# Side-chain swaps in a minibinder against a Nonomuraea SsgA family regulator

The starting design is a 92-residue minibinder with several β-strands and a C-terminal helix, modelled against an SsgA family sporulation/cell division regulator from Nonomuraea. All structures and binding effects described here are computed, not measured in a laboratory.

Target sequence: MQNLILDIVCLAGRAVRRSIKNIVPSGYRVSVRKPIILWEAAAGDQRPYFCLLIYRRSDPFAVTLLVPDHTTNKVTEVVFDRGLAIEGLDQPAGVGAVRIEPHLLDPLYSTYTLPLTPGGTEFFAERAPLEDFVLDTCALVPSGTERPQVTAALDRWLAGVAR

Starting design: SYSDLSMKFVIFRLDGNKPVIIGYASGDSIVITDDDDDTPLIIAVAVSYGGNEYLIDAPKYKKKDITEDVIEKAFDAFDEKVLKFLMDLADN

Structure prediction before any mutation:
Amino acid sequence: MQNLILDIVCLAGRAVRRSIKNIVPSGYRVSVRKPIILWEAAAGDQRPYFCLLIYRRSDPFAVTLLVPDHTTNKVTEVVFDRGLAIEGLDQPAGVGAVRIEPHLLDPLYSTYTLPLTPGGTEFFAERAPLEDFVLDTCALVPSGTERPQVTAALDRWLAGVAR
Amino acid sequence: SYSDLSMKFVIFRLDGNKPVIIGYASGDSIVITDDDDDTPLIIAVAVSYGGNEYLIDAPKYKKKDITEDVIEKAFDAFDEKVLKFLMDLADN
Repeated sequence: MQNLILDIVCLAGRAVRRSIKNIVPSGYRVSVRKPIILWEAAAGDQRPYFCLLIYRRSDPFAVTLLVPDHTTNKVTEVVFDRGLAIEGLDQPAGVGAVRIEPHLLDPLYSTYTLPLTPGGTEFFAERAPLEDFVLDTCALVPSGTERPQVTAALDRWLAGVAR
Repeated sequence: SYSDLSMKFVIFRLDGNKPVIIGYASGDSIVITDDDDDTPLIIAVAVSYGGNEYLIDAPKYKKKDITEDVIEKAFDAFDEKVLKFLMDLADN
């Protein structure tokens, strides 16, 4: 019963999509989530990695990328600076185990180096999902305003604990 | 790209057996316009891929219980379910 109702609501959600332009934003917006498909560069028979980019207002310097491990059925969490993602759209970016840069030959793609193996694992992905994600994160927390968000999140947490 | 992959959150309640859509989340906002604190709200996740749409599980909440922390935790729980569903889809 409940799954059938949810299936009907999913179809109704498609109809709501047409009126999205007129919806007023709420004050409960806390995160940005964007699915992204990564293809491993070295794989001969490329299998898509269905990943999820996550940005939380409560942790405004960080982006989390969830990467599935097809061999263990577990999800690896890769965390990196939002500034790395912003820079990596237009030039090589990264100072640690994570690097993002424009694809050398195809400007519609980006190259990701992720710390899934000791030397790093290289992936290709479309540029547009990352660009859309970055724009949405900046709409949630404008660049250069991150510190007030961290302070506010900590104050809310401390108030909750003190109860 | 040749793959369309998207995800969205829909907020609704049941009025009897009819769904009443109250809002959605698409990275910009979550709109909750219901003035009834006691009627449960349902937050559902829809994933679109390859021209198909899939509904991932949806917990129920009372409006008075919804805070930023509750919403954030609900999204975290959805993330793993969504990825496990997508991994299973890719293997088939």

The binder's helix lies across the target's strands. Toward one end, its Glu68, Glu72, Asp76 and Asp79 form salt bridges with target arginines, including Arg33, Arg56 and Arg57, and its Phe75 rests on target Val30 and Arg33. Farther along, binder Leu83, Leu86, Met87 and Ala90 cover a mostly nonpolar patch around target Phe50, Leu52 and Pro68. The binder's strands reach target Ile8, Ala12 and Pro35, and the backbone of its Gly27–Asp28 loop hydrogen-bonds to target Arg29. This design is the first baseline.

1. Carrying Tyr24Phe and Leu86Ala, the binder is predicted to interact more weakly with the target than the baseline does. Binder Tyr24 lies against target Ile20 in the baseline, and helix residue Leu86 against target Phe50, but the new design has no reliable placement. Removing a hydroxyl from the strand or shrinking a nonpolar contact on the helix could each be costly, and the two cannot be separated here.

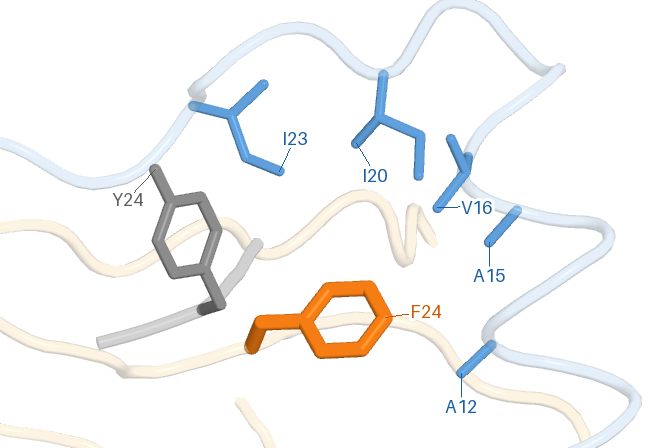
Tyr24Phe near target Ala12, Ala15, Val16, Ile20 and Ile23, with the old side chain gray, the new one orange and target residues blue. These views use one predicted model apiece and draw its polar contacts as dashes; some don't hold up in repeat predictions, and the text doesn't count them.

2. Incorporating Val31Ile is expected to leave affinity about the same. This binder strand position grazes target Val24 as valine and target Lys21 as isoleucine. Elsewhere, binder Tyr2 meets target Glu126 and binder Asp79 pairs with target Arg56, without evident benefit. An extra carbon probably matters little at the rim of the interface, and the baseline stays.

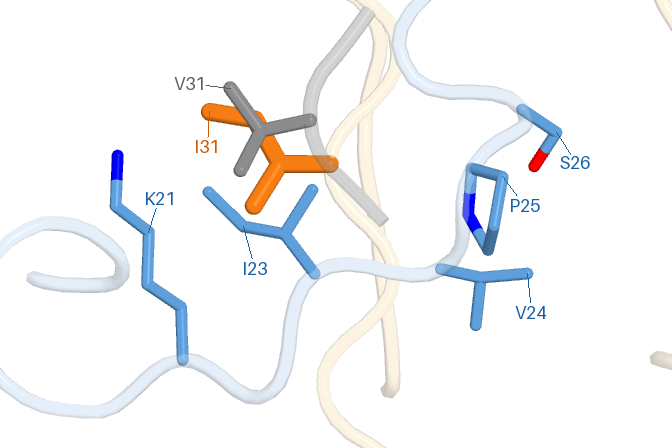
Val31Ile beside target Lys21, Ile23, Val24, Pro25 and Ser26.

3. Against the target, the Asp79His form is predicted to perform worse than the baseline. On the binder's helix, Asp79 makes a salt bridge with target Arg33 while fitting against target Leu52 and Ile54. With histidine, the complex cannot be modelled confidently. A bulkier, mostly neutral ring is likely a poor substitute for a compact carboxylate next to arginine.

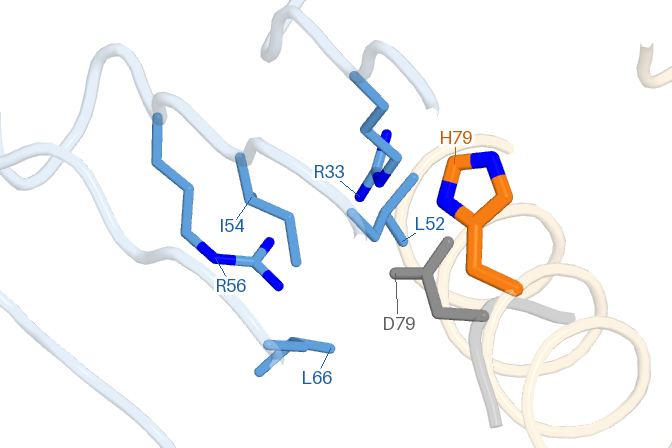
Asp79His among target Arg33, Leu52, Ile54, Arg56 and Leu66.

4. With Lys8Trp, Leu55Tyr and Ala90Met, the binder's predicted interaction is weaker than the baseline's. Binder strand residues Lys8 and Leu55 have no consistent target contact beforehand, while Ala90, near the end of the helix, touches target Phe50. No dependable binding arrangement emerges afterward. All three swaps add bulk, which might crowd the interface or disturb the fold, but none can be singled out.

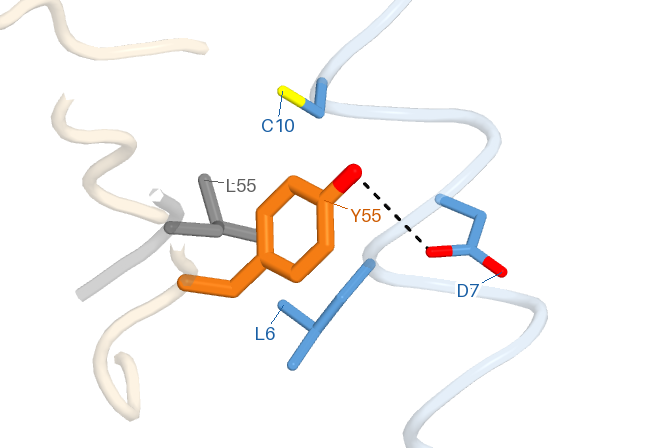
Leu55Tyr near target Leu6, Asp7 and Cys10.

5. Incorporating Ser1Asp, Ile42Thr and Ile71Val makes little difference to predicted affinity. The binder's first residue loses a faint contact with target Glu126, strand position 42 stays clear of the target, and helix position 71 stops brushing target Tyr28 and Val30. Binder Leu14 gains target Leu4 as binder Tyr24 loses target Ile20. These peripheral changes appear tolerated, and the baseline is unchanged.

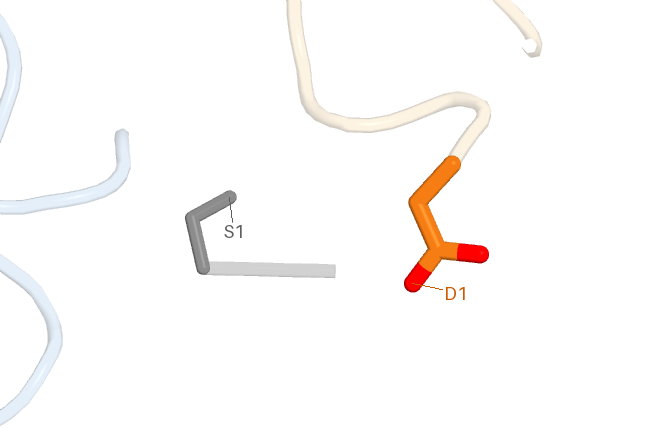
Ser1Asp, with the old binder laid onto the new pose and no target residue close enough to draw.

6. The Asp79Glu form fares worse than the baseline in the prediction. Glutamate keeps the charge that binder Asp79 presents to target Arg33, yet the design finds no convincing pose. Together with the histidine result, this suggests that charge is not enough: the space beside target Leu52 and Ile54 seems to suit aspartate's short reach.

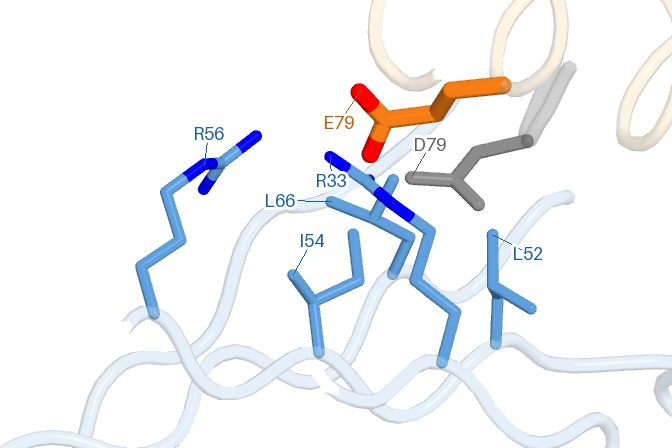
Asp79Glu with target Arg33, Leu52, Ile54, Arg56 and Leu66.

7. Carrying Asp28Ser and Leu86Phe, the binder forms a much stronger predicted interaction than the baseline. Binder loop position 28 trades a backbone hydrogen bond to target Arg29 for packing against target Ala139 and Leu140, where a small, neutral residue plausibly fits better than an acid. On the helix, Phe86 keeps leucine's contact with target Phe50 and extends to Pro35 and Cys51, as a broad ring can on a nonpolar surface. Binder Val10 also gains target Ala12. Either swap could account for the gain, and both enter the new baseline.

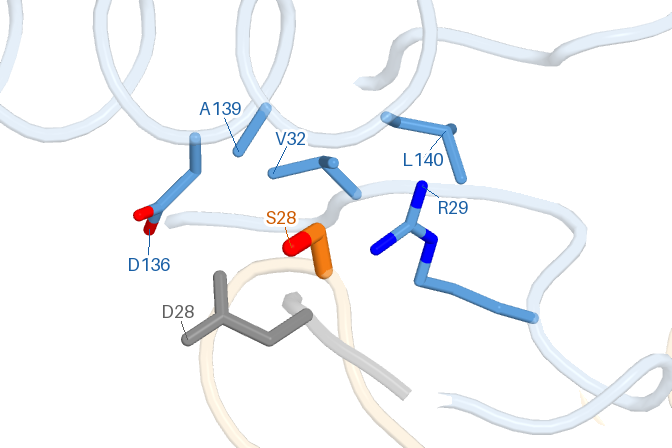
Asp28Ser near target Arg29, Val32, Asp136, Ala139 and Leu140.

8. Incorporating Ser29Ala is predicted to reduce affinity sharply. Binder Ser29, at the start of a strand, only skims target Arg29, yet removing its hydroxyl leaves the binder without a well-defined placement. So light a contact does not explain the loss. The serine may help shape the binder's adjoining loop.

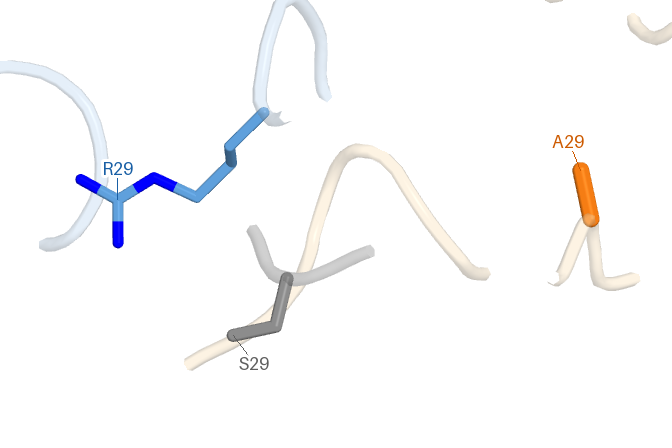
Ser29Ala beside target Arg29, with the variant laid onto the earlier design's pose.

9. Against the target, the Gly27Asn form is computed to perform far better than the baseline. Binder Gly27 hardly reaches target Asp136, whereas asparagine settles against it. Just along the chain, new backbone-to-backbone hydrogen bonds join binder Ser28 to target Val30 and binder Ile30 to target Tyr28, although binder Glu68 loses its packing on Val30. Asparagine suits turns and is less flexible than glycine, so it may hold this segment in register with the target's strand. This design becomes the baseline.

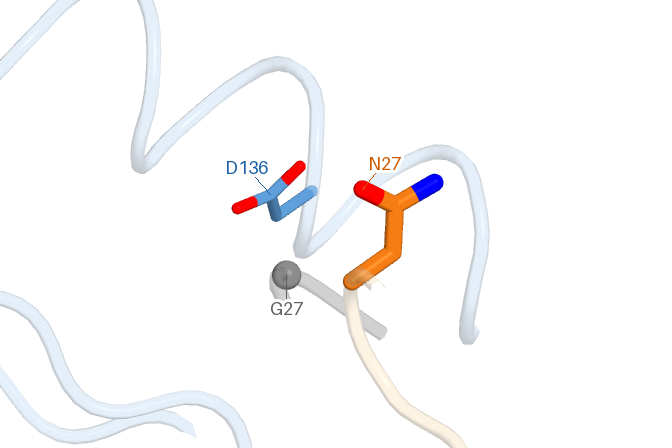
Gly27Asn next to target Asp136.

10. With Asn27Arg, the binder's modelled interaction is much weaker than the baseline's. Arginine keeps the contact with target Asp136, adds a salt bridge to it and reaches target Ala139. However, the backbone bond between binder Ser28 and target Val30 disappears, as does binder Met7's packing on target Arg33. The long side chain may gain its charge pair at the expense of the loop's alignment.

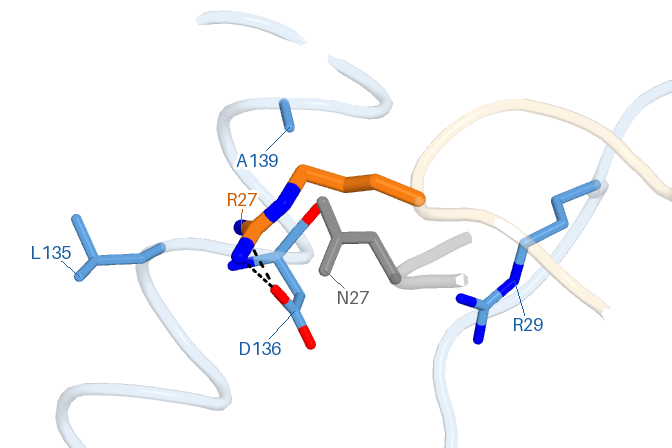
Asn27Arg with target Arg29, Leu135, Asp136 and Ala139.

11. Incorporating Phe75Arg is expected to lower affinity greatly. On the binder's helix, Phe75 covers target Val30 and Arg33, and its replacement puts a positive charge close to that same arginine. The binder shifts, losing the bond from its Ser28 to target Val30 and its contacts with target Ala12 and Ala15. Charge repulsion and the loss of aromatic packing probably both contribute.

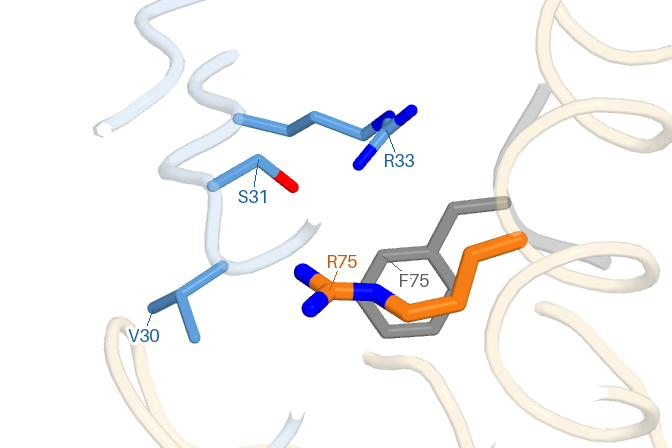
Phe75Arg facing target Val30, Ser31 and Arg33.

12. The form with Ser1Pro and Ile30Thr performs far worse than the baseline in the model. The binder's first residue remains marginal, brushing target Glu126 and now Tyr109. Binder Ile30 pairs its backbone with target Tyr28 and leans on target Val30, but the smaller, polar threonine keeps neither contact, and the neighbouring Ser28 backbone bond also goes. That makes Ile30Thr the likelier cause, though it is not tested alone.

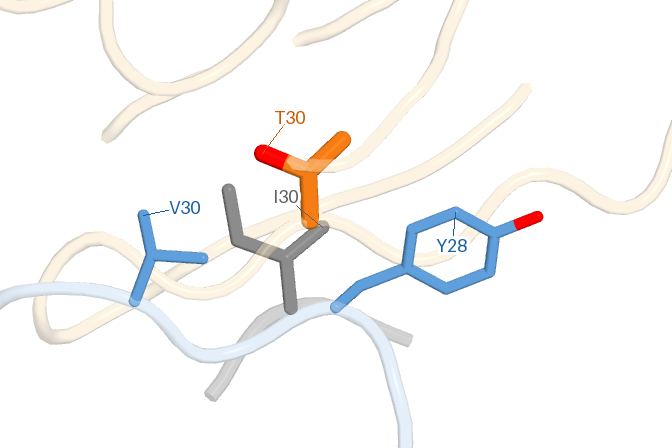
Ile30Thr beside target Tyr28 and Val30.

13. Carrying Asp91Leu, the binder is predicted to engage the target far more weakly than the baseline. Both residues, at the end of the binder's helix, lie against target His70. Farther away, binder Met7 loses target Arg33 and binder Val10 loses target Ala12. The local contacts offer no clear explanation, although an acid may suit this spot beside histidine better than a hydrocarbon does.

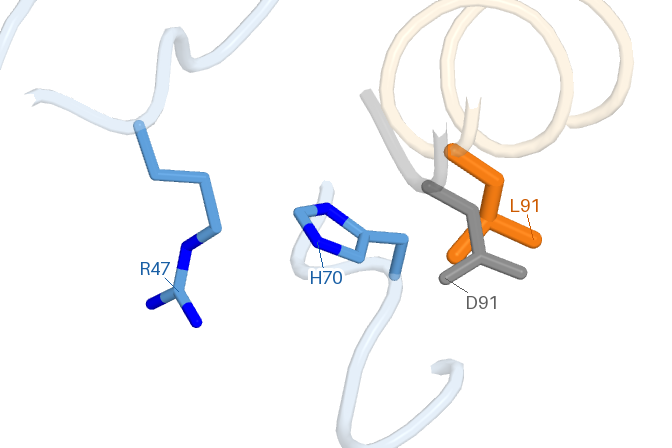
Asp91Leu near target Arg47 and His70.

14. Incorporating Phe9Tyr, Glu68Asp and Met87Ile is predicted to boost affinity. On the binder's first strand, Tyr9 touches target Arg33 more lightly than phenylalanine does. On the helix, Asp68 gives up glutamate's salt bridge with target Arg57 and its hydrogen bond to the backbone of target Arg29. Ile87 retains target Pro68, His70 and Asn73 but not Lys74, and binder Asp35 newly meets target Ile23. These mostly thinner contacts do not account for the improvement, and no swap can be credited individually. All three pass into the baseline.

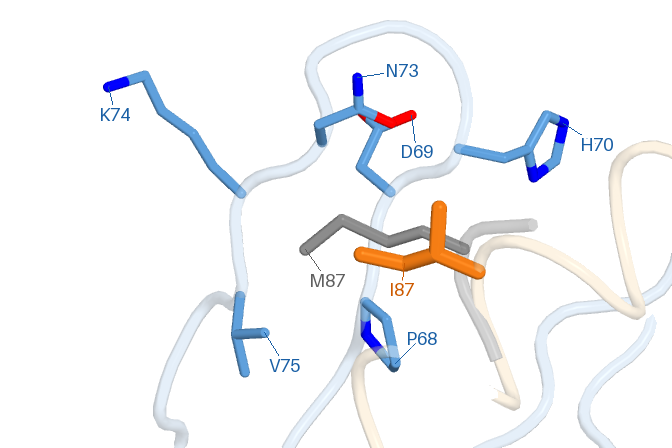
Met87Ile among target Pro68, Asp69, His70, Asn73, Lys74 and Val75.

15. Against the target, the Ser29Glu form is expected to do far worse than the baseline. Binder Ser29 lightly touches target Tyr28, Arg29 and Val30, while glutamate only grazes Arg29 and forms no salt bridge. The bond from binder Ser28 to target Val30 is lost, along with one from binder Glu72 to target Ser31. Since alanine is also costly here, serine's small, polar side chain may be needed for local geometry.

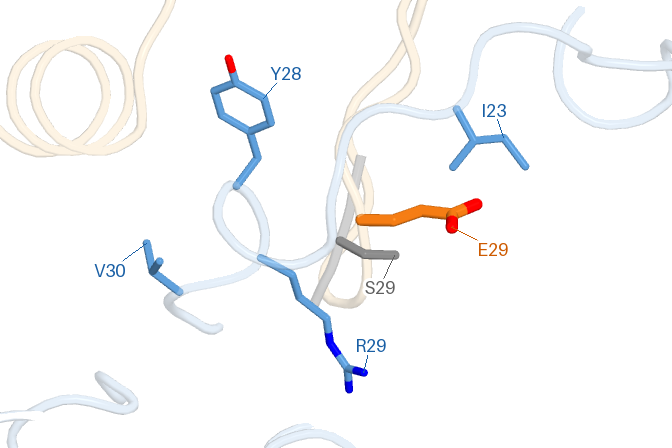
Ser29Glu near target Ile23, Tyr28, Arg29 and Val30.

16. With Ser29Glu and Phe75Arg together, the binder's computed interaction is much weaker than the baseline's. Binder Glu29 has no lasting target contact. Binder Arg75 hydrogen-bonds to the backbone of target Ser31 but still sits close to the like-charged Arg33. The pose moves, binder Asn27 leaves target Asp136, and binder Ser28 and Ile30 lose their backbone pairing with the target. Each swap is unfavorable alone, and their opposite charges bring no rescue.

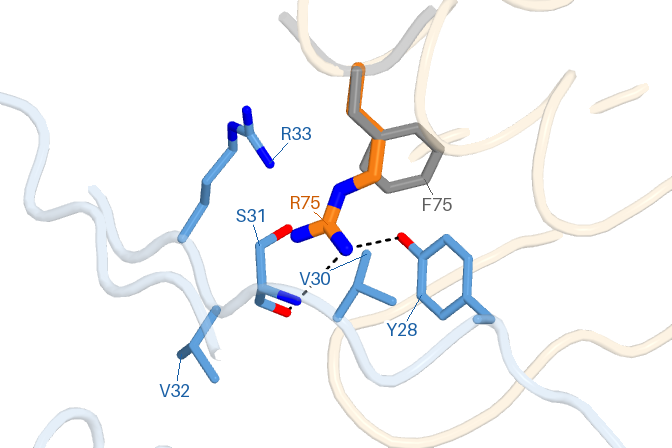
Phe75Arg with target Tyr28, Val30, Ser31, Val32 and Arg33.

17. Incorporating Ser3Thr and Asp91Asn reduces predicted affinity. Near the binder's N-terminus, Thr3 preserves serine's hydrogen bonds with target Glu126 and adds packing on target Ile37. Binder Asn91 skims target His70, much as aspartate does, and also Asn73. Elsewhere, binder Asn27 loses target Asp136 and binder Ser28 loses its bond to target Val30. The missing charge at position 91 would fit the leucine result, but Ser3Thr cannot be excluded.

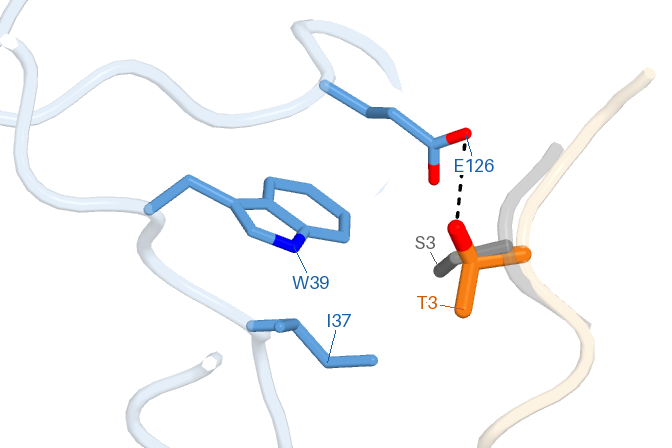
Ser3Thr beside target Ile37, Trp39 and Glu126.

The best overall is design 14, which carries Phe9Tyr, Gly27Asn, Asp28Ser, Glu68Asp, Leu86Phe and Met87Ile. It is predicted to bind far better than the starting design, with a confidently modelled interface.

Final design: SYSDLSMKYVIFRLDGNKPVIIGYASNSSIVITDDDDDTPLIIAVAVSYGGNEYLIDAPKYKKKDITDDVIEKAFDAFDEKVLKFFIDLADN

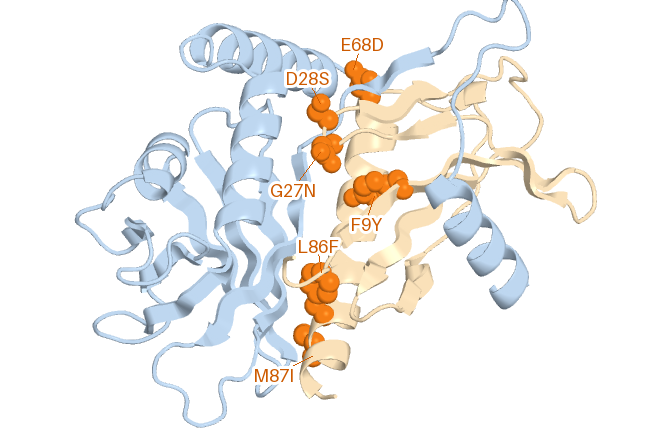
The whole final complex, with the target pale blue, the binder pale orange and side chains that differ from the start shown as orange spheres.

The predictions favor a binder that pairs its backbone with the target's strand edge, from Ser26 to Val30. In the binder, that goes with a compact, polar Asn27 against target Asp136, small serines at 28 and 29, and a nonpolar Ile30. Many of the weaker designs lose the bond from binder Ser28 to target Val30, even when they add contacts elsewhere.

Along the binder's helix, the predictions favor acids facing target Arg33 and Arg56, particularly the short Asp79, with aromatic Phe75 over target Val30 and Arg33. Binder Leu83, Phe86, Ile87 and Ala90 supply nonpolar cover around target Phe50 and Pro68, though the last three are only ever varied alongside other swaps. The models argue against a positive charge at binder position 75, a larger residue at 79, arginine at 27, leucine in place of Asp91, and replacing Ser29, however little it seems to touch.